Side-chain replacements in a nanobody against a Balneola STAS/SEC14 protein

The starting design was a 125-residue nanobody (VHH) set against a STAS/SEC14 domain-containing protein from an unclassified Balneola. All structures and binding outcomes described here came from computation, and none was measured.

Starting nanobody: DVQLVESGGGLVQPGGSLRLSCAASGRTFSRLVMGWFRQAPGKEREFVVAILPLDYTYDAVSLEGRFTISRDNAKNTVYLQINSLRPEDTAVYYCASFELNYDVTSFKEENYDYWGQGTLVTVSS

Target, possibly a single domain of the full protein: MYELEFKSHDEIEILEVVATGKLNLESAIEISSKSREKAHNLGYQLLKDLSKLELNAGILQVMEFFDPQKNEKLNIKHKYVITALFVEGSKIDYWKFWETVASNNGLVSKIFMDKEKAFKWLQNKAEEKQK

Computed backbone of the complex, before any changes:
């Protein structure tokens, strides 16, 4: 079970989502699709606060999330949505691996242990994209 | 059981490059996480880099990308390319491996089940 709280930062065009509860394959799919769809509809970049999630998945499940044979519902829409992931430092190995796999699958994302740095990164990426 | 044998260590000059090899024997090579650790004299063994099934890689942040891992599944061999060598890279380099399972969330030393004997790299100024 998981819950999402969305916070729109209209002046900087960033959608913040705060996820709580358990992260497993099913919730990862739903969090990704719901957050990307909403960011797309607003035309905003995405900041995911994942620091409060309880990991109910290991590195093996990250590989399964991106494997079409293991995740038939995987249809990553709106890959262009630049995403910053704010994560808990004690789980950095897991999230650094996620960052690597996401990049290999065409997502533009980066992990952060500092929420202000995540916001700044997204704003810099918006400026680069406008070039 | 998996057996790991490192090779390619030796004496190199600062700024040089070296390629280490780790030959693996046993079943399921393609399903293993293969990693490199190193231990400098008088220091604790530290993680360097790992390569996972489907060639995903993960490296230690402190090494600034100077260490590149690759694998050749046909030869059951993993390679460590070390560039821009520095005297502080002097260490015994160990190849290690384990099979992923549902509970693994890190690449810390305690997760590795199989270890090679080590190969010495000396960077002499």
């Amino acid at each position: 079970m998981y819950e999402l709280e969305f916070k729109s930062h209209d002046e900087i065009e960033i959608l913040e989502v705060v996820a709580t509860g358990k992260l497993n394959l099913e919730s990862a799919i739903e969090i990704s699709s719901k957050s990307r769809e909403k960011a797309h509809n607003l035309g905003y970049q995405l900041l995911k606060d994942l620091s409060k999630l309880e990991l109910n998945a290991g590195i093996l499940q990250v590989m399964e999330f991106f494997d079409p044979q293991k995740n038939e519902k995987l249809n990553i829409k709106h890959k262009y949505v630049i995403t910053a992931l704010f994560v808990e430092g004690s789980k950095i190995d897991y999230w650094k691996f996620w960052e690597t796999v996401a990049s290999n699958n065409g997502l533009v994302s980066k992990i952060f242990m500092d929420k202000e740095k995540a916001f700044k990164w997204l704003q810099n990426k918006a400026e680069e994209k406008q070039k | 059981d998996v057996q790991l044998v490192e090779s390619g260590g030796g004496l190199v000059q600062p700024g040089g490059s070296l390629r280490l090899s780790c030959a693996a024997s046993g079943r399921t090579f393609s399903r293993l996480v293969m990693g490199w650790f190193r231990q400098a004299p008088g220091k604790e063994r530290e993680f360097v880099v790992a390569i996972l099934p489907l060639d995903y890689t993960y490296d230690a942040v402190s090494l600034e990308g100077r260490f590149t891992i690759s694998r050749d599944n046909a030869k059951n061999t993993v390679y460590l390319q070390i560039n821009s060598l520095r005297p502080e890279d002097t260490a015994v380099y160990y190849c290690a491996s384990f099979e992923l399972n549902y509970d693994v969330t890190s690449f810390k030393e305690e997760n590795y089940d199989y270890w090679g004997q080590g190969t010495l790299v000396t960077v002499s100024s």

Residues are numbered sequentially along each chain, not by an antibody scheme. The nanobody sat on a partly helical surface of the target, using its CDR2 and CDR3 loops. In CDR2, L52 rested on target F97, while Y56 lay across target M63, F97 and V101, a hydrophobic patch formed by helical residues. Binder Y58 leaned against target D93 and K96 and made a hydrogen bond to that aspartate.

In CDR3, Y102 touched target L60, and the backbone of V104 was hydrogen-bonded to the backbone of target I59. Binder S106 sat against target D93, and binder F107 against target I59 and F97. Each new design was made from the best one so far, called the incumbent, and compared with it. Replacements always refer to the binder.

Design 1. V104L/T105F was expected to weaken binding. In the starting CDR3, V104 held the backbone hydrogen bond to target I59, and T105 only grazed target A57, G58, I59, D93 and Y94. With both side chains enlarged, the nanobody could not be placed reliably on the target, so there were no new contacts to interpret. A stretch of loop that comes close enough to pair backbones may have little room for added bulk, although the loss could not be assigned to either replacement alone. The starting design remained the incumbent.

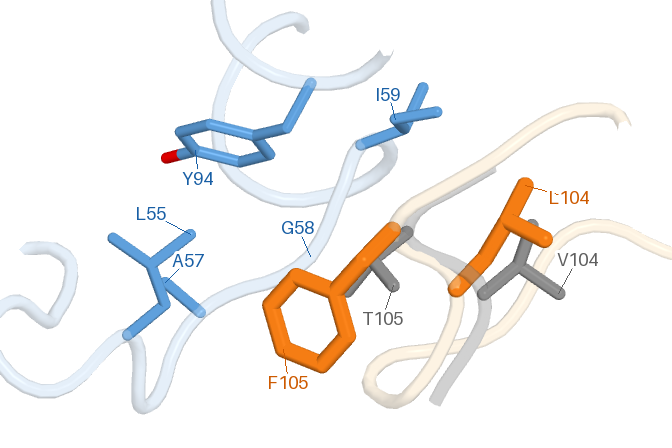
Close-up of V104L/T105F with target L55, A57, G58, I59 and Y94, showing old side chains in gray, new ones in orange and target residues in blue. Only one of the repeated predictions is pictured each time, with dashes for its possible hydrogen bonds; the discussion ignores those that don't recur across predictions.

Design 2. For the D103Y variant, the interface was predicted to bind better. The aspartate in CDR3 had made no consistent contact with the target, whereas the tyrosine brushed the target loop at N56 and G58. Its neighbours gained more: binder Y102 came to rest on target A57, and binder T105 formed a backbone hydrogen bond with the backbone of target Y94. Exchanging a charged side chain for a neutral ring may therefore have helped the whole segment settle onto the target, even though the ring itself made only light contact. D103Y was carried forward.

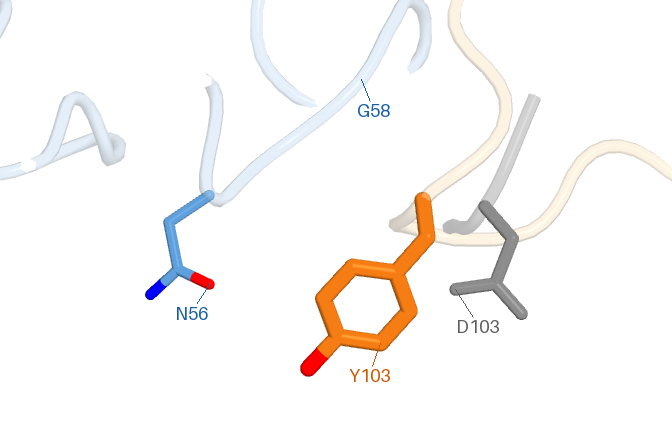
Close-up of D103Y with target N56 and G58.

Design 3. With Y102S in place, the binder plausibly bound the target worse, according to the prediction. In the incumbent, this CDR3 tyrosine lay against target A57, L60 and Q61 and shared a main-chain hydrogen bond with target G58. Serine kept that bond but lost the packing. The likely reason was reach, since a tyrosine can cover the surface where the target's loop runs into a helix and a serine is too short to do so. The incumbent kept Y102.

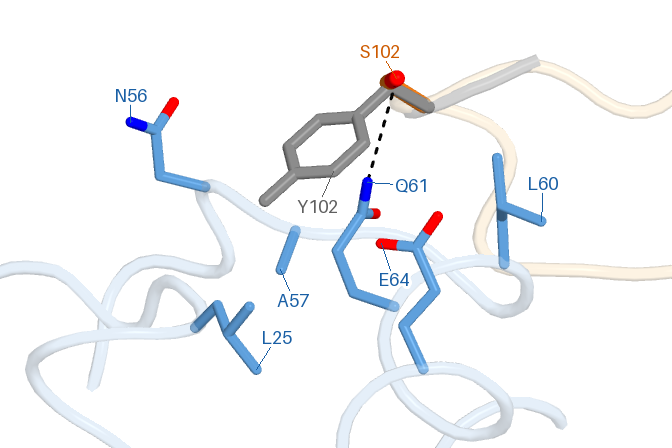
The Y102S replacement, drawn with target L25, N56, A57, L60, Q61 and E64.

Design 4. The modelled complex suggested that T105Y loosened binding relative to the incumbent. The CDR3 threonine had nestled against target L55 while its backbone bonded to that of target Y94. Tyrosine preserved the hydrogen bond, but it lay against target G58 and K91 and no longer against L55. The ring was probably too large for the space the threonine occupied, and the loop surface it found instead seemed a poor substitute. The replacement was dropped.

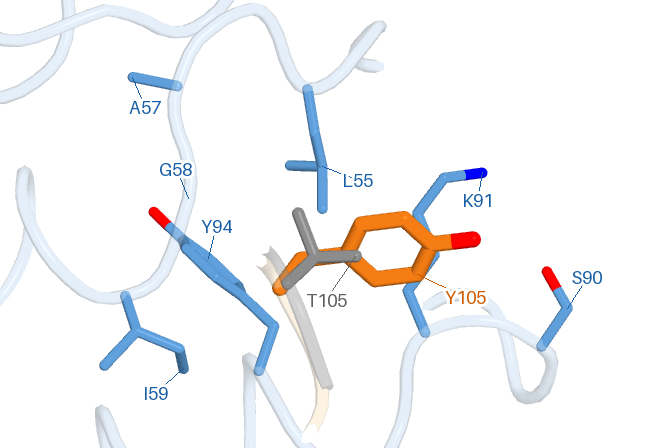
Close-up of T105Y among target residues including L55, G58, K91 and Y94.

Design 5. L32F was expected to leave binding about as it was. This position lay in CDR1, and neither leucine nor phenylalanine made a lasting contact with the target. A larger hydrophobic side chain generally helps only when it has something to be buried against, and here it apparently had no partner on the target. The incumbent stayed, with L32.

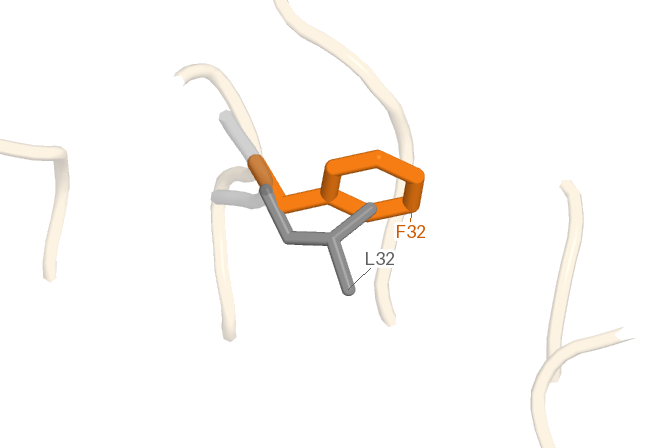
Close-up of L32F, with no target residue near enough to be drawn.

Design 6. For the L54R/V104T variant, predicted binding improved. In CDR2, L54 had made no regular contact, but the arginine formed a salt bridge with target D67, a loop residue. In CDR3, threonine kept the backbone hydrogen bond to target I59 that valine had made, as suits a side chain of nearly the same size and branching. The salt bridge was the more visible explanation, because arginine is long enough to carry a positive charge out to an acidic group beside the hydrophobic patch. Neither replacement was tried alone, however, so the credit belonged to the pair. Both entered the incumbent.

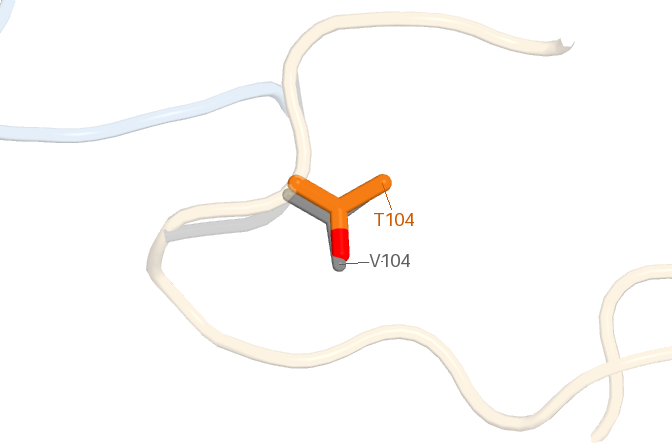
Close-up of V104T, one of this design's replacements, with no target residue near enough to be drawn.

Design 7. With F107N in place, the binder was predicted to hold the target far less well. The CDR3 phenylalanine had pressed against target I59 and D93, with a backbone hydrogen bond to the latter. Asparagine retained only a glancing contact with target D93. The effect also reached CDR2, where binder Y58 lost its packing against target K96. A small polar amide is a poor partner for an isoleucine, and the change in the other loop hinted that the ring also helped to seat the nanobody as a whole. F107 was retained.

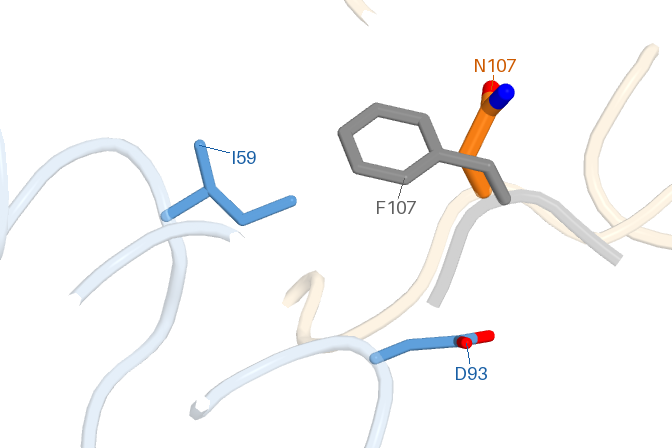
The F107N replacement beside target I59 and D93.

Design 8. Modelling suggested that Y56R greatly loosened binding compared with the incumbent. The CDR2 tyrosine had covered target M63, F97 and V101. With arginine there, no trustworthy arrangement of the complex emerged, so any explanation had to rest on the old contacts. Those target side chains are all nonpolar, which suits a broad aromatic face and offers nothing to offset the cost of burying a positive charge. The incumbent was unchanged.

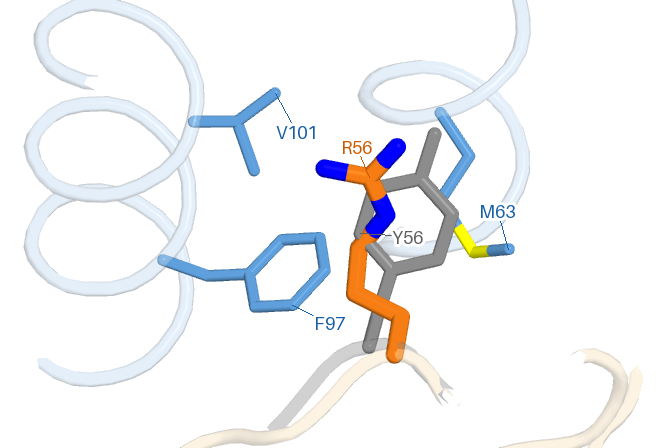
Close-up of Y56R with target M63, F97 and V101.

Design 9. T105G was expected to weaken binding. By this stage the binder's threonine rested on both target L55 and Y94. Glycine maintained the main-chain hydrogen bond to target Y94 but had no side chain to supply the packing, and it may also have made CDR3 more flexible. Taken with T105Y, this suggested a site that favoured a compact side chain, which tyrosine overfilled and glycine left empty. T105 stayed.

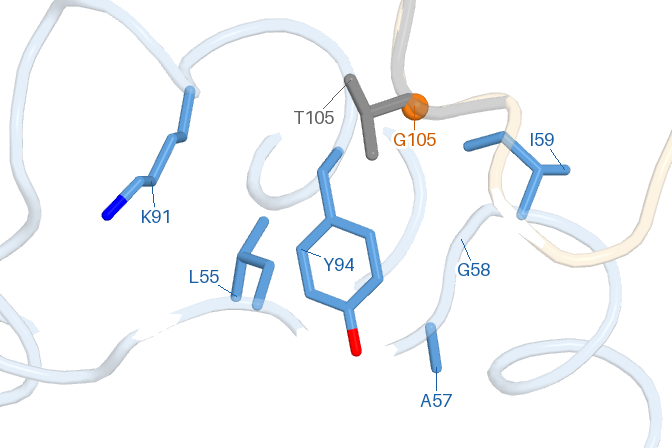
The T105G replacement among target residues including L55, I59 and Y94.

Design 10. For the Y58I variant, the computed interface bound worse. In the incumbent, this CDR2 tyrosine lay along target D93, K96 and F97 and was hydrogen-bonded to the aspartate. Isoleucine touched only target F97. A shorter, branched side chain apparently could not span this stretch of helix as the flat ring had. Since the ring and its hydroxyl were removed together, this design alone could not show which mattered. It was not carried forward.

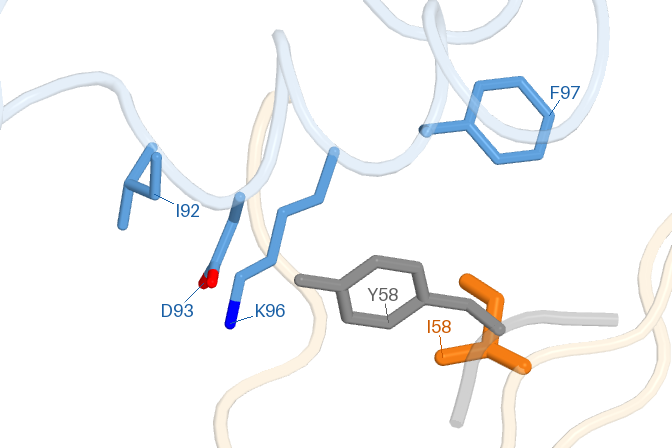
Close-up of Y58I with target I92, D93, K96 and F97.

Design 11. With L100M in place, the modelled binder plausibly bound the target better. Leucine at this CDR3 position had sat against target I59 and L60, and methionine sat against the same residues, so the contacts did not explain the gain. One possibility was that the unbranched, more flexible methionine fitted these hydrophobic helix residues more closely. L100M became part of the incumbent.

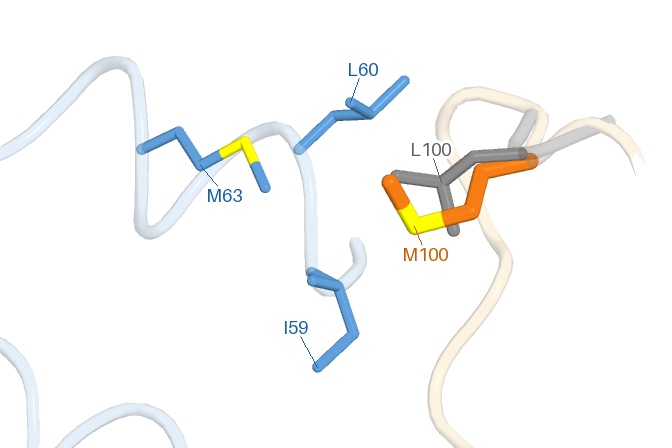
The L100M replacement beside target I59, L60 and M63.

Design 12. The modelled complex suggested that Y58F tightened binding relative to the incumbent. Phenylalanine gave up the hydrogen bond to target D93 but kept the packing along target D93, K96 and F97. Set beside Y58I, this pointed to the ring as the useful part of the tyrosine. A hydroxyl and a carboxylate must both shed water to pair, and here the bond may not have repaid that cost. Y58F was carried forward.

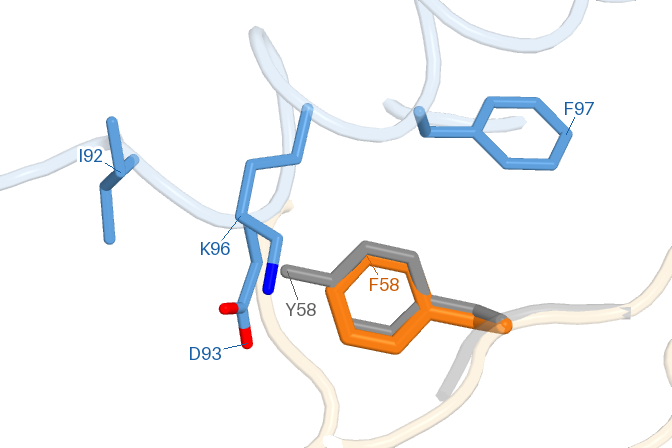
Close-up of Y58F with target I92, D93, K96 and F97.

Design 13. Y56L was expected to weaken binding. Leucine still met target M63 and F97 but no longer reached target V101, as the tyrosine had. Elsewhere in CDR2, R54 gained a hydrogen bond to the backbone of target M63, while L52 lost its contact with that methionine. Hydrophobic character alone seemed insufficient, since the smaller side chain covered less of the patch and the new bond did not appear to compensate. The incumbent kept Y56.

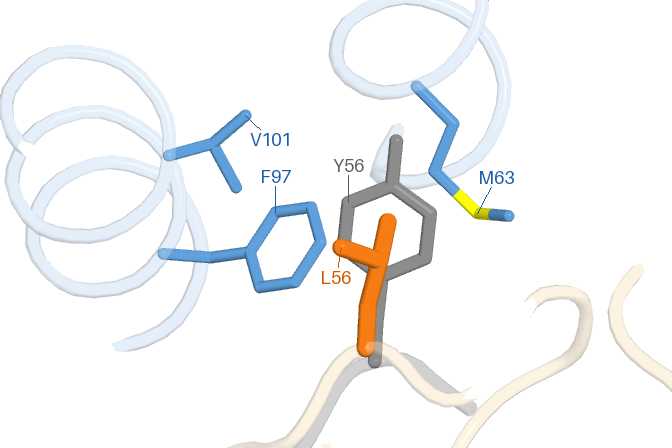
The Y56L replacement, drawn with target M63, F97 and V101.

Design 14. For the M100Y variant, predicted binding was much worse. The binder's methionine had lain against target I59 and L60, whereas tyrosine kept only L60. Other contacts appeared, with binder L52 and T104 meeting target I59 and binder Y102 meeting target L60, so the contacts alone did not account for the size of the loss. A rigid ring with a polar tip may have fitted badly where leucine and methionine had been accommodated. If so, the added contacts reflected a rearrangement around an obstacle. M100 was retained.

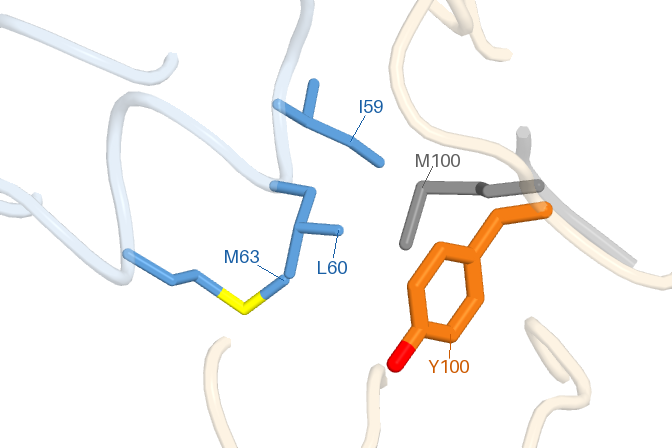
Close-up of M100Y with target I59, L60 and M63.

Design 15. With Y56V in place, the binder was predicted to bind the target far worse. Valine kept the contact with target F97 and picked up target T100, but it lost target M63 and V101. Binder L52 also came away from target M63, as it had with Y56L. Among the uncharged residues tried here, predicted binding fell with size, from tyrosine to leucine to valine, which suggested that spanning the whole patch mattered. The arginine result implied that a long, charged side chain was no substitute. The replacement was dropped.

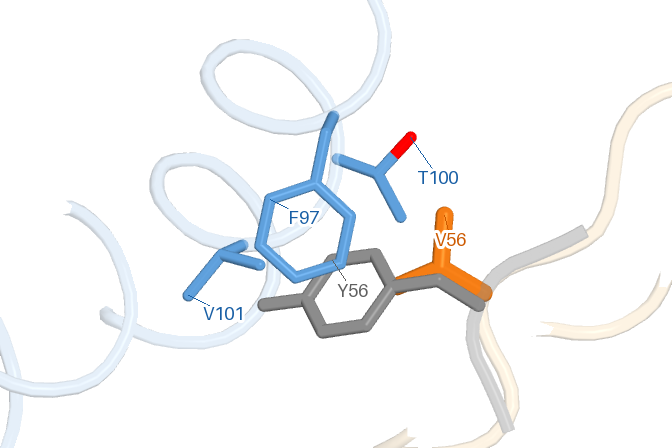
Close-up of Y56V, with the old binder laid onto the new pose and target F97, T100 and V101 drawn.

The best design overall was design 12, which carried L54R/Y58F/L100M/D103Y/V104T. It was predicted to bind far better than the starting nanobody, and its interface was modelled with confidence.

Final nanobody: DVQLVESGGGLVQPGGSLRLSCAASGRTFSRLVMGWFRQAPGKEREFVVAILPRDYTFDAVSLEGRFTISRDNAKNTVYLQINSLRPEDTAVYYCASFEMNYYTTSFKEENYDYWGQGTLVTVSS

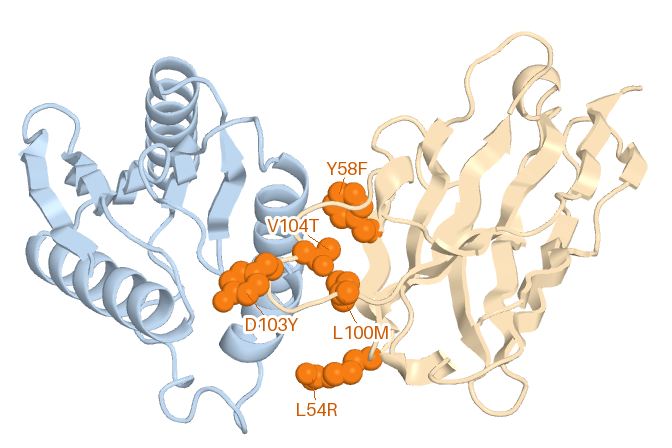
The whole final complex, with the target in pale blue, the binder in pale orange and the side chains that differ from the start as orange spheres.

The predictions favoured a binder that covered the target's helical surface with aromatic and other nonpolar side chains. In CDR2, this meant a tyrosine at 56 across target M63, F97 and V101, with L52 beside it, and a ring at 58 along target D93, K96 and F97, where phenylalanine outdid tyrosine. In CDR3, it meant phenylalanine at 107 against target I59 and D93, and a flexible hydrophobic residue at 100, preferably methionine, against target I59 and L60. An arginine at binder position 54, paired with target D67, was favoured in combination with threonine at 104.

The predictions also favoured a CDR3 lying backbone to backbone with the target, with binder 102, 104 and 105 bonded to target G58, I59 and Y94, respectively. Compact threonines suited binder positions 104 and 105, and tyrosines suited 102 and 103. In the final complex, binder Y102 rested on target A57 and Q61 and was hydrogen-bonded to target E64, while binder Y103 lay on target N56 and A57.

The largest predicted losses, and so the binder changes most worth avoiding, came from a charged or short side chain at 56, a small polar one at 107 and a bulky ring at 100. Giving up the ring at 58 or 102, putting leucine at 56, or making 105 much larger or smaller was also disfavoured. At 102 and 105, keeping the backbone hydrogen bond was not enough to preserve predicted binding once the side chain's original packing was lost.